A binder for this site on the TfoX N-terminal domain-containing protein from Acidobacteriota has several kinds of chemistry to satisfy at once. An exposed strand edge offers backbone hydrogen bonds, a hydrophobic patch lies beside it, and both acidic and basic side chains surround the two.

The target sequence is: MLELTPQQVRVVEKLVEHGFQVVAFPLYASRVGVCKGECAALLEPVPGGGMRVLGEAFFLVAGNPSVRVKRGGRQVFVWKKEEVPVTPERERALAEFALELSAHLLAHA

The starting design, a 68-residue minibinder, is: SEFRDRQIRTHDKALNKFAAETLGLGGKRVKVYEENDNIVFDLDEFSDDDADIIIDRIFIEVQEFLNQ

Computed backbone of the complex, before any changes:
């Protein structure tokens, strides 16, 4: 876990108060992960500030980070050999997760 | 919005460079594009076996990039 300032710790604590869970993803062990439902993101500290999303939010496949891939004419979220189809429901869940997370990061900075 | 804008631009730039420099097999490159604010790795031009190899490489390269 990265060493965080008191401000950055408070940001993470506020996320937990709003239903996010803190996760240490083995693939991204140097980063603070957060998840809610089947969606997750990585956070990094902002020097002199709070926290920001690193990269983009991602869907969890079997509890693991995934990438969005098109293969065989279909789009899937994939982790190793596990995949789930990209559906409008999952896209909406991911978009709502990302917006909610960003709102909290801005509000609690 | 500037914070979000910088983060989005950094993400896109890194993934474009990542796609251009590291993701390819058999003389073909992986197309990378954005759909509904998500990056898509388009592997339609690859066989299933080649796509499996590329997916493993995606995670290795993304891990290295995001852990920096």
């Amino acid at each position: 876990m990265l060493e965080l300032t008191p401000q950055q710790v408070r940001v993470v604590e506020k996320l937990v108060e709003h239903g996010f869970q803190v996760v240490a993803f083995p693939l991204y062990a140097s980063r603070v992960g957060v998840c809610k439902g089947e969606c997750a993101a990585l956070l990094e500290p902002v020097p002199g500030g709070g926290m920001r999303v690193l990269g983009e939010a991602f869907f969890l496949v079997a509890g693991n980070p995934s990438v969005r891939v098109k293969r065989g004419g279909r789009q899937v979220f994939v982790w190793k050999k596990e995949e789930v189809p990209v559906t409008p429901e999952r896209e909406r869940a991911l978009a709502e997760f990302a917006l909610e997370l960003s709102a909290h990061l801005l509000a609690h900075a | 919005s500037e914070f979000r804008d910088r983060q989005i631009r950094t993400h896109d730039k890194a993934l474009n460079k990542f796609a251009a420099e590291t993701l390819g097999l058999g003389g073909k490159r992986v197309k990378v594009y954005e759909e509904n604010d998500n990056i898509v790795f388009d592997l339609d031009e690859f066989s299933d076996d080649d796509a499996d190899i590329i997916i493993d490489r995606i995670f290795i390269e993304v891990q290295e990039f995001l852990n920096q």

The binder's second strand pairs with the target's backbone at Arg68 and Lys70, while its second helix covers target residues including Leu27, Tyr28, Val67 and Trp79. All structures and binding outcomes here are predicted, and none is measured. Each step alters the parent sequence, meaning the best binder so far, and is judged against it.

Is changing glutamate 35 to glutamine expected to enhance or reduce affinity? It is expected to enhance it. On the binder's first strand, Glu35 hydrogen-bonds to the target's Gln75 but sits close to the target's Glu91. Glutamine keeps the hydrogen bond and drops the negative charge, so relief of repulsion is the likely benefit. Gln35 joins the parent sequence.

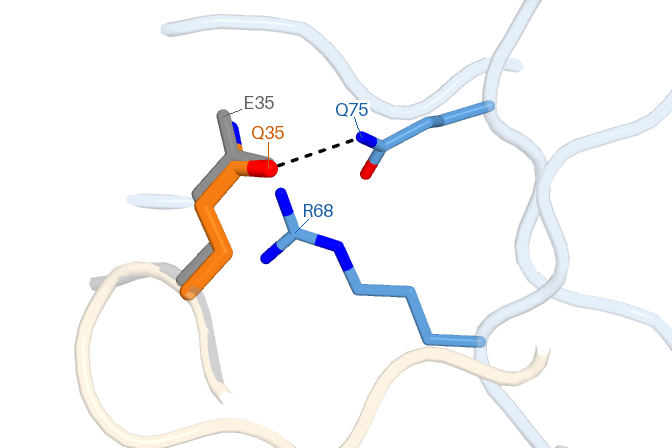
Glutamate 35 to glutamine, with the old side chain in gray, the new one in orange, and target residues Arg68 and Gln75 in blue. Dashes in these pictures mark polar contacts in a single prediction; a bond that most other predictions lack is treated as absent in the text.

Is binding preserved, improved or reduced after changing isoleucine 39 to aspartate and isoleucine 58 to phenylalanine? Predicted binding is greatly reduced. In the binder's second strand, Ile39 rests against the target's Glu56 and hydrogen-bonds to it through the backbone, whereas Asp39 finds no lasting partner. On the helix, Phe58 meets the target's Val67 as isoleucine does.

The whole binder shifts, losing hydrogen bonds to the target's Gln75 and Arg68, including part of the strand pairing. Placing one carboxylate near another is a plausible cause, though the bulkier Phe58 may contribute. Neither change is kept.

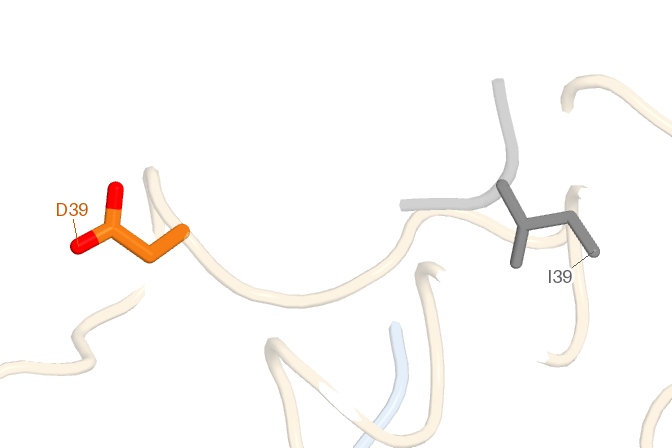
Isoleucine 39 to aspartate, with the old binder laid onto the new pose and no target residue near enough to draw.

True or false: changing glutamine 63 to arginine would boost affinity? False; predicted affinity goes down. From the second helix, Gln63 both touches the target's Leu27 and hydrogen-bonds to its backbone. Arginine keeps only the packing, and the binder's Leu66 loses touch with the target's Leu42. The shorter amide probably fits this backbone better, and Gln63 stays.

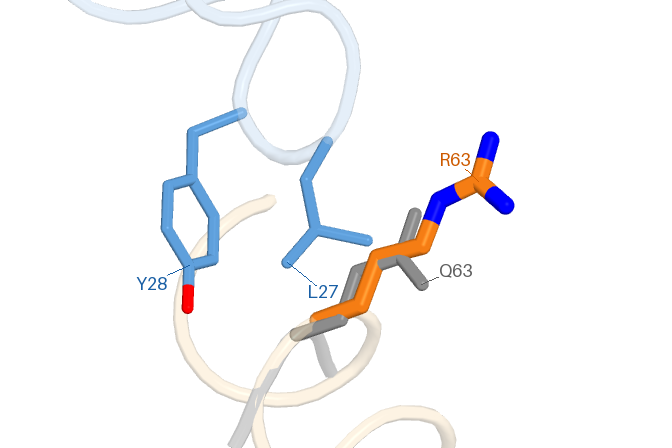
Glutamine 63 to arginine, beside target residues Leu27 and Tyr28.

Should changing phenylalanine 59 to tryptophan strengthen or weaken binding? It is expected to weaken it. Phe59, midway along the second helix, nestles among the target's Leu27, Ser66, Val67, Val78 and Trp79. Of these, tryptophan retains only Trp79, and contacts farther along the helix with the target's Tyr28, Leu42 and Ser30 are lost too. The double ring seems too large to settle here, so the parent sequence keeps Phe59.

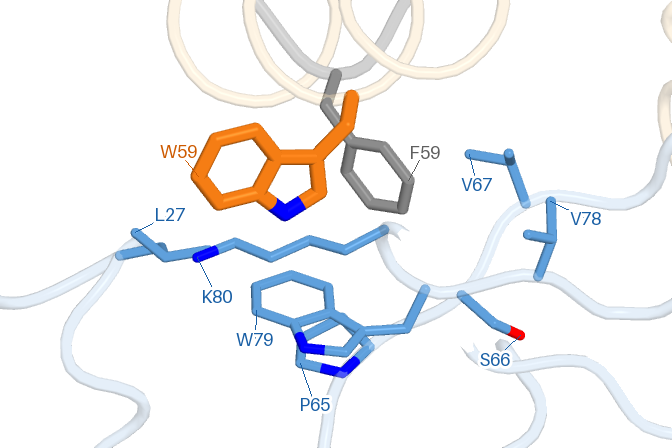
Phenylalanine 59 to tryptophan, among target residues including Leu27, Val67, Val78 and Trp79.

Does changing asparagine 38 to glutamine together with phenylalanine 41 to tyrosine preserve, improve or reduce binding? Predicted binding improves greatly. Both lie on the binder's second strand. Gln38 keeps asparagine's hydrogen bond to the target's Arg68 and, being a methylene longer, also lies against that residue and bonds to the backbone of the target's Ala57. Tyr41, like phenylalanine, touches the target's Val67 and pairs with its Arg68 and Lys70.

Elsewhere, Phe3 on the binder's first helix now meets the target's Leu54 and Gly55. The visible gains are at binder positions 38 and 3, but the changes arrive together and neither can take sole credit. Both enter the parent sequence.

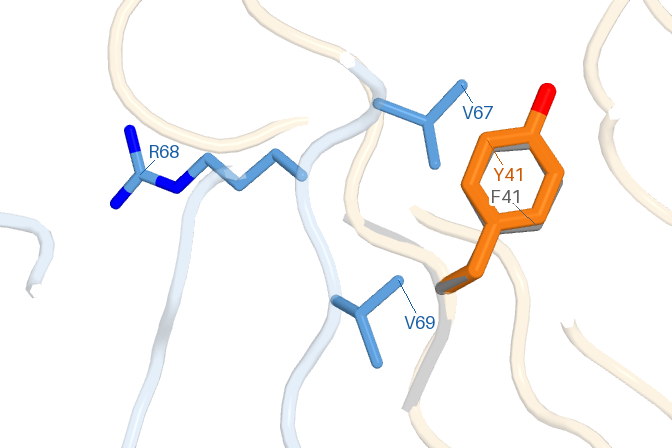
Phenylalanine 41 to tyrosine, with target residues Val67, Arg68 and Val69.

Is it true that changing aspartate 42 to tryptophan would raise affinity? No; modelled affinity stays about level. Either side chain at this second-strand position leans on the target's Lys70, and the large ring finds no further partner. Asp42 remains.

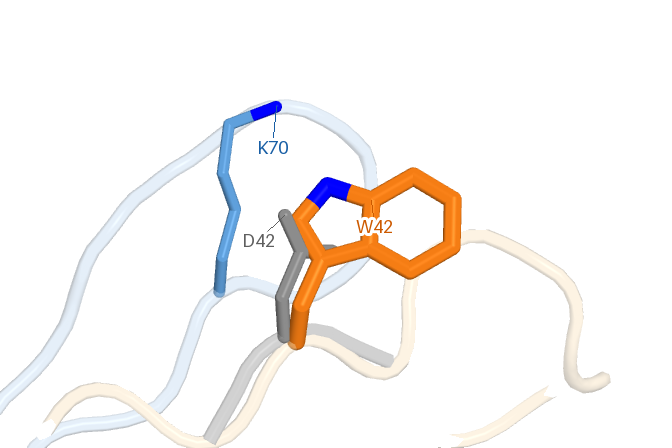
Aspartate 42 to tryptophan, next to the target's Lys70.

Is the pairing of tyrosine 33 to tryptophan with isoleucine 39 to tyrosine likely to enhance or reduce affinity? It is expected to reduce it. On the first strand, Tyr33 only grazes the target's Lys70 and Gln75, while Trp33 settles against Lys70. Tyr39 still touches the target's Glu56 but lacks isoleucine's backbone hydrogen bond to it. One of the larger rings may fit awkwardly, though their effects cannot be separated. Both changes are dropped.

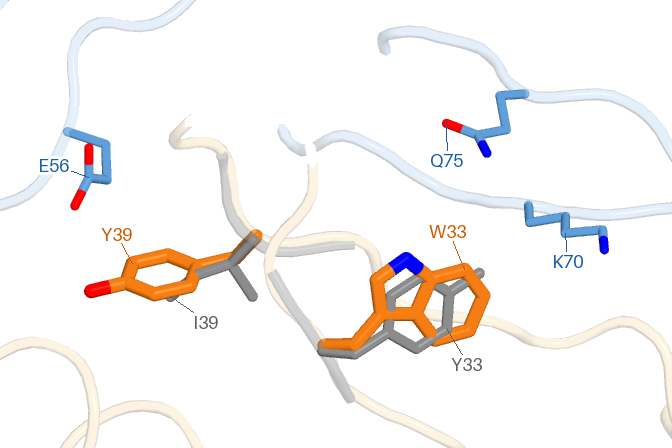
Isoleucine 39 to tyrosine and tyrosine 33 to tryptophan, with target residues Glu56, Lys70 and Gln75.

Is binding preserved, improved or reduced on changing phenylalanine 59 to methionine and valine 62 to leucine? It is predicted to be preserved. Met59 keeps only the target's Val67 from the ring's broad set of neighbours, and Leu62 merely brushes the target's Tyr28, which valine rests against. The thinner contacts do not explain the level outcome, though flexible, nonpolar methionine may be easier to accommodate than tryptophan. The parent sequence is unchanged.

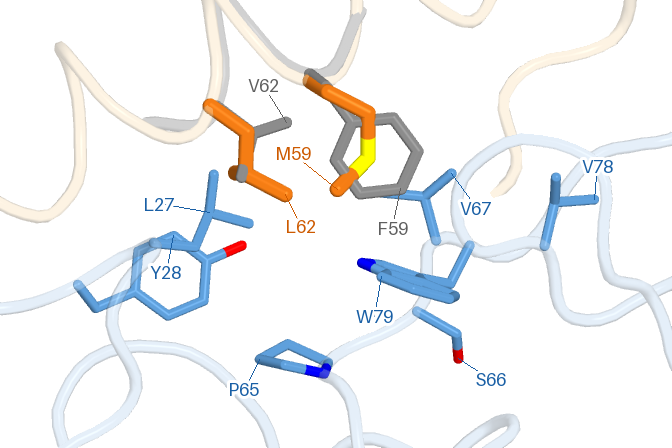
Phenylalanine 59 to methionine and valine 62 to leucine, with target residues including Leu27, Tyr28, Val67 and Trp79.

True or false: changing arginine 57 to lysine would tighten binding? False; computed affinity holds roughly steady. This second-helix position makes no stable contact with the target in either form, and its positive charge is conserved. Arg57 is retained.

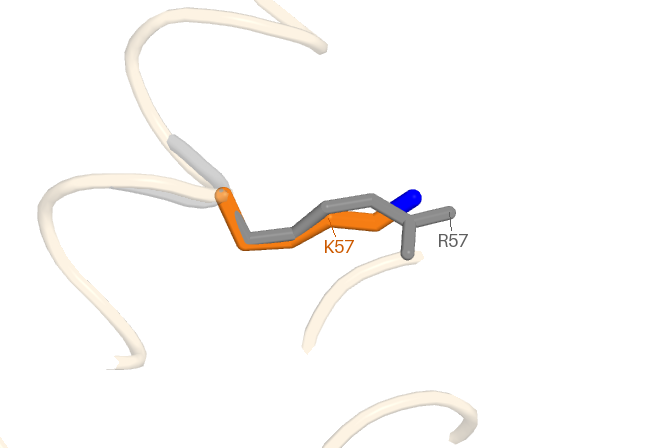
Arginine 57 to lysine, with no target residue close enough to show.

Would changing both asparagine 36 and aspartate 37 to histidine enhance or reduce affinity? It is expected to do neither. In the loop between the binder's strands, His36 trades a hydrogen bond to the target's Glu91 for packing against it, while position 37 only skims the target's Glu56 before and after. The binder's Ile39 also loses its contacts with Glu56, which suggests that their loss alone does not explain the earlier setbacks involving position 39. Neither histidine is carried forward.

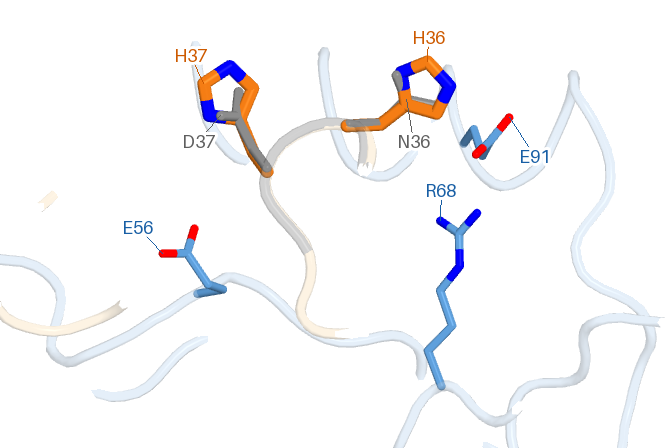
Asparagine 36 to histidine and aspartate 37 to histidine, near target residues Glu56, Arg68 and Glu91.

Does binding hold, improve or decline after changing leucine 43 to valine? It holds in the prediction. Just past the second strand, this residue keeps its backbone hydrogen bond to the target's Lys70, but its packing moves from the target's Val69 to Arg71. The binder's helix gains some contacts and loses others, and the exchanges appear to balance. Leu43 stays.

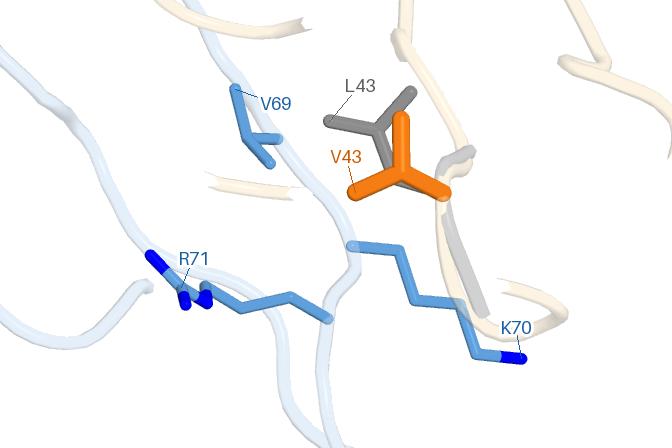
Leucine 43 to valine, alongside target residues Val69, Lys70 and Arg71.

Is it true that changing aspartate 42 to glutamate would boost affinity? No; predicted affinity is much the same. The longer side chain still lies against the target's Lys70 and now forms a salt bridge with it. That lysine already pairs with the binder's Asp44, which may be why another acid adds little. The change is not kept.

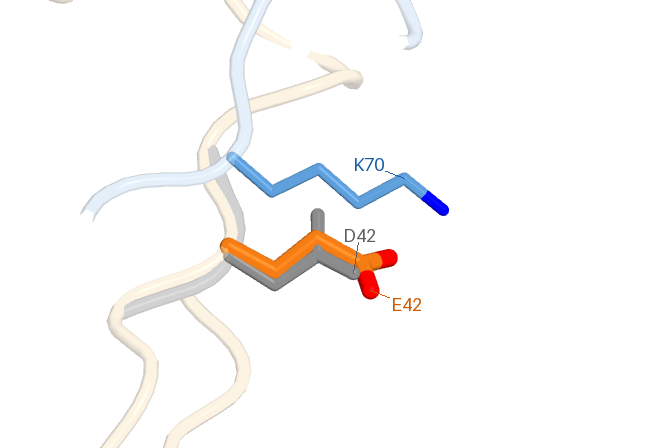
Aspartate 42 to glutamate, beside the target's Lys70.

Is changing leucine 43 to phenylalanine along with phenylalanine 59 to tyrosine expected to raise or lower affinity? It is expected to lower it. Phe43 reproduces leucine's contacts with the target's Val69 and Lys70. Tyr59 still meets the target's Leu27, Val67 and Trp79 and adds a hydrogen bond to the backbone of Val78, but stops packing against Ser66 and Val78. The binder's Ile55 also parts from that valine.

The added hydroxyl may crowd a mostly nonpolar patch, in keeping with the tryptophan result, although Phe43 could share the blame. Both changes are set aside.

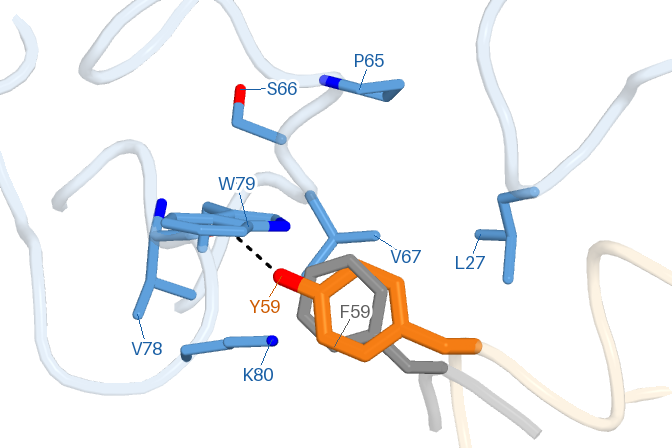
Phenylalanine 59 to tyrosine, among target residues including Leu27, Ser66, Val67, Val78 and Trp79.

Is binding preserved, improved or reduced following a change of glutamine 38 to glutamate? Modelled binding is preserved. Glu38 stays against the target's Arg68 and forms a salt bridge with it, but gives up the hydrogen bond to the backbone of the target's Ala57. With the same reach as glutamine, it may simply exchange one useful interaction for another. The parent sequence keeps Gln38.

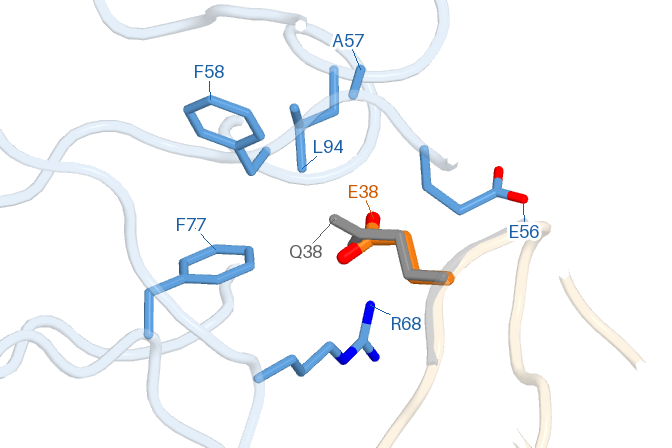
Glutamine 38 to glutamate, with target residues including Glu56, Ala57 and Arg68.

True or false: changing aspartate 37 to glycine and isoleucine 39 to threonine would increase affinity? False; expected affinity stays about level. Gly37, like aspartate, hardly reaches the target's Glu56. Thr39 keeps the backbone hydrogen bond to that glutamate and replaces packing with a side-chain hydrogen bond, while the binder's Asn36 gains packing against the target's Glu91. Uncharged and beta-branched like isoleucine, threonine plausibly suits this strand, but neither change is adopted.

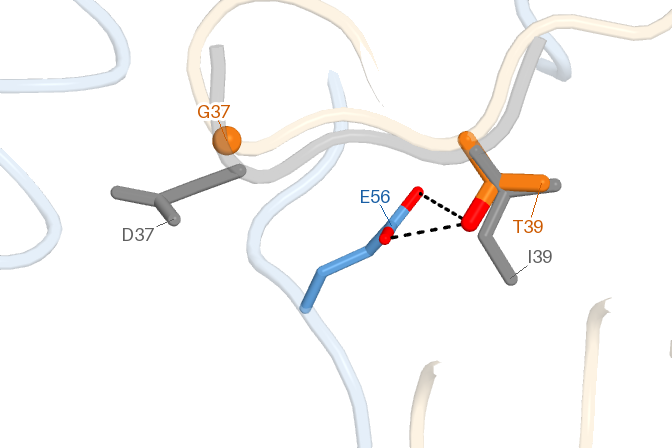
Isoleucine 39 to threonine and aspartate 37 to glycine, near the target's Glu56.

Should changing phenylalanine 59 to leucine enhance or reduce affinity? It is expected to do neither. Leucine keeps the target's Val67 and Trp79 and picks up Lys80, while letting go of Leu27, Ser66 and Val78. Farther along the helix, packing rearranges and hydrogen bonds from the binder's Gln63 and Asn67 are lost. Taken with methionine, this suggests that a nonpolar side chain of modest size matters more here than any particular set of contacts. Phe59 remains.

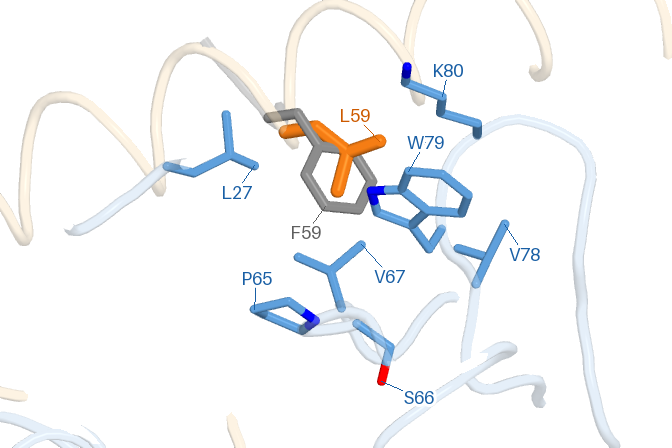
Phenylalanine 59 to leucine, among target residues including Leu27, Val67, Trp79 and Lys80.

The best design overall combines glutamate 35 to glutamine, asparagine 38 to glutamine and phenylalanine 41 to tyrosine. It is predicted to bind far better than the starting design, and its interface is modelled with confidence.

Its sequence is: SEFRDRQIRTHDKALNKFAAETLGLGGKRVKVYEQNDQIVYDLDEFSDDDADIIIDRIFIEVQEFLNQ

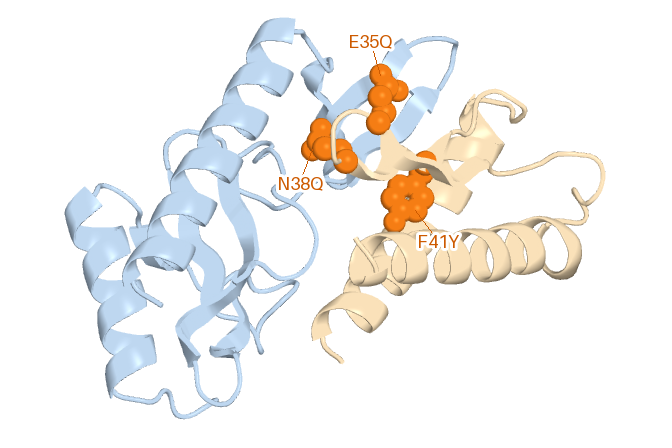
The whole final complex, with the target in pale blue, the binder in pale orange, and side chains that differ from the start as orange spheres.

Against this target, the predictions favor a binder whose backbone at positions 41 and 43 pairs with the target's Arg68 and Lys70. Nearby, they favor neutral glutamine at binder position 35, and glutamine or glutamate at 38 to reach the target's Arg68, accompanied by tyrosine at 41. Isoleucine or threonine suits position 39, leucine or valine suits 43, and 42 accepts quite different side chains. The binder's Asp44, Asp48 and Asp52 form salt bridges with the target's Lys70 or Arg71, though no step tests them directly.

Along the helix, the predictions favor nonpolar cover from binder positions 55, 58, 59, 62 and 66, with phenylalanine, leucine or methionine at 59, and glutamine at 63 to bond with the backbone of the target's Leu27. They argue against glutamate at 35, tryptophan at 59 and arginine at 63. Aspartate or tyrosine at 39 and tyrosine at 59 also look best avoided, with less certainty because each is seen only alongside another change.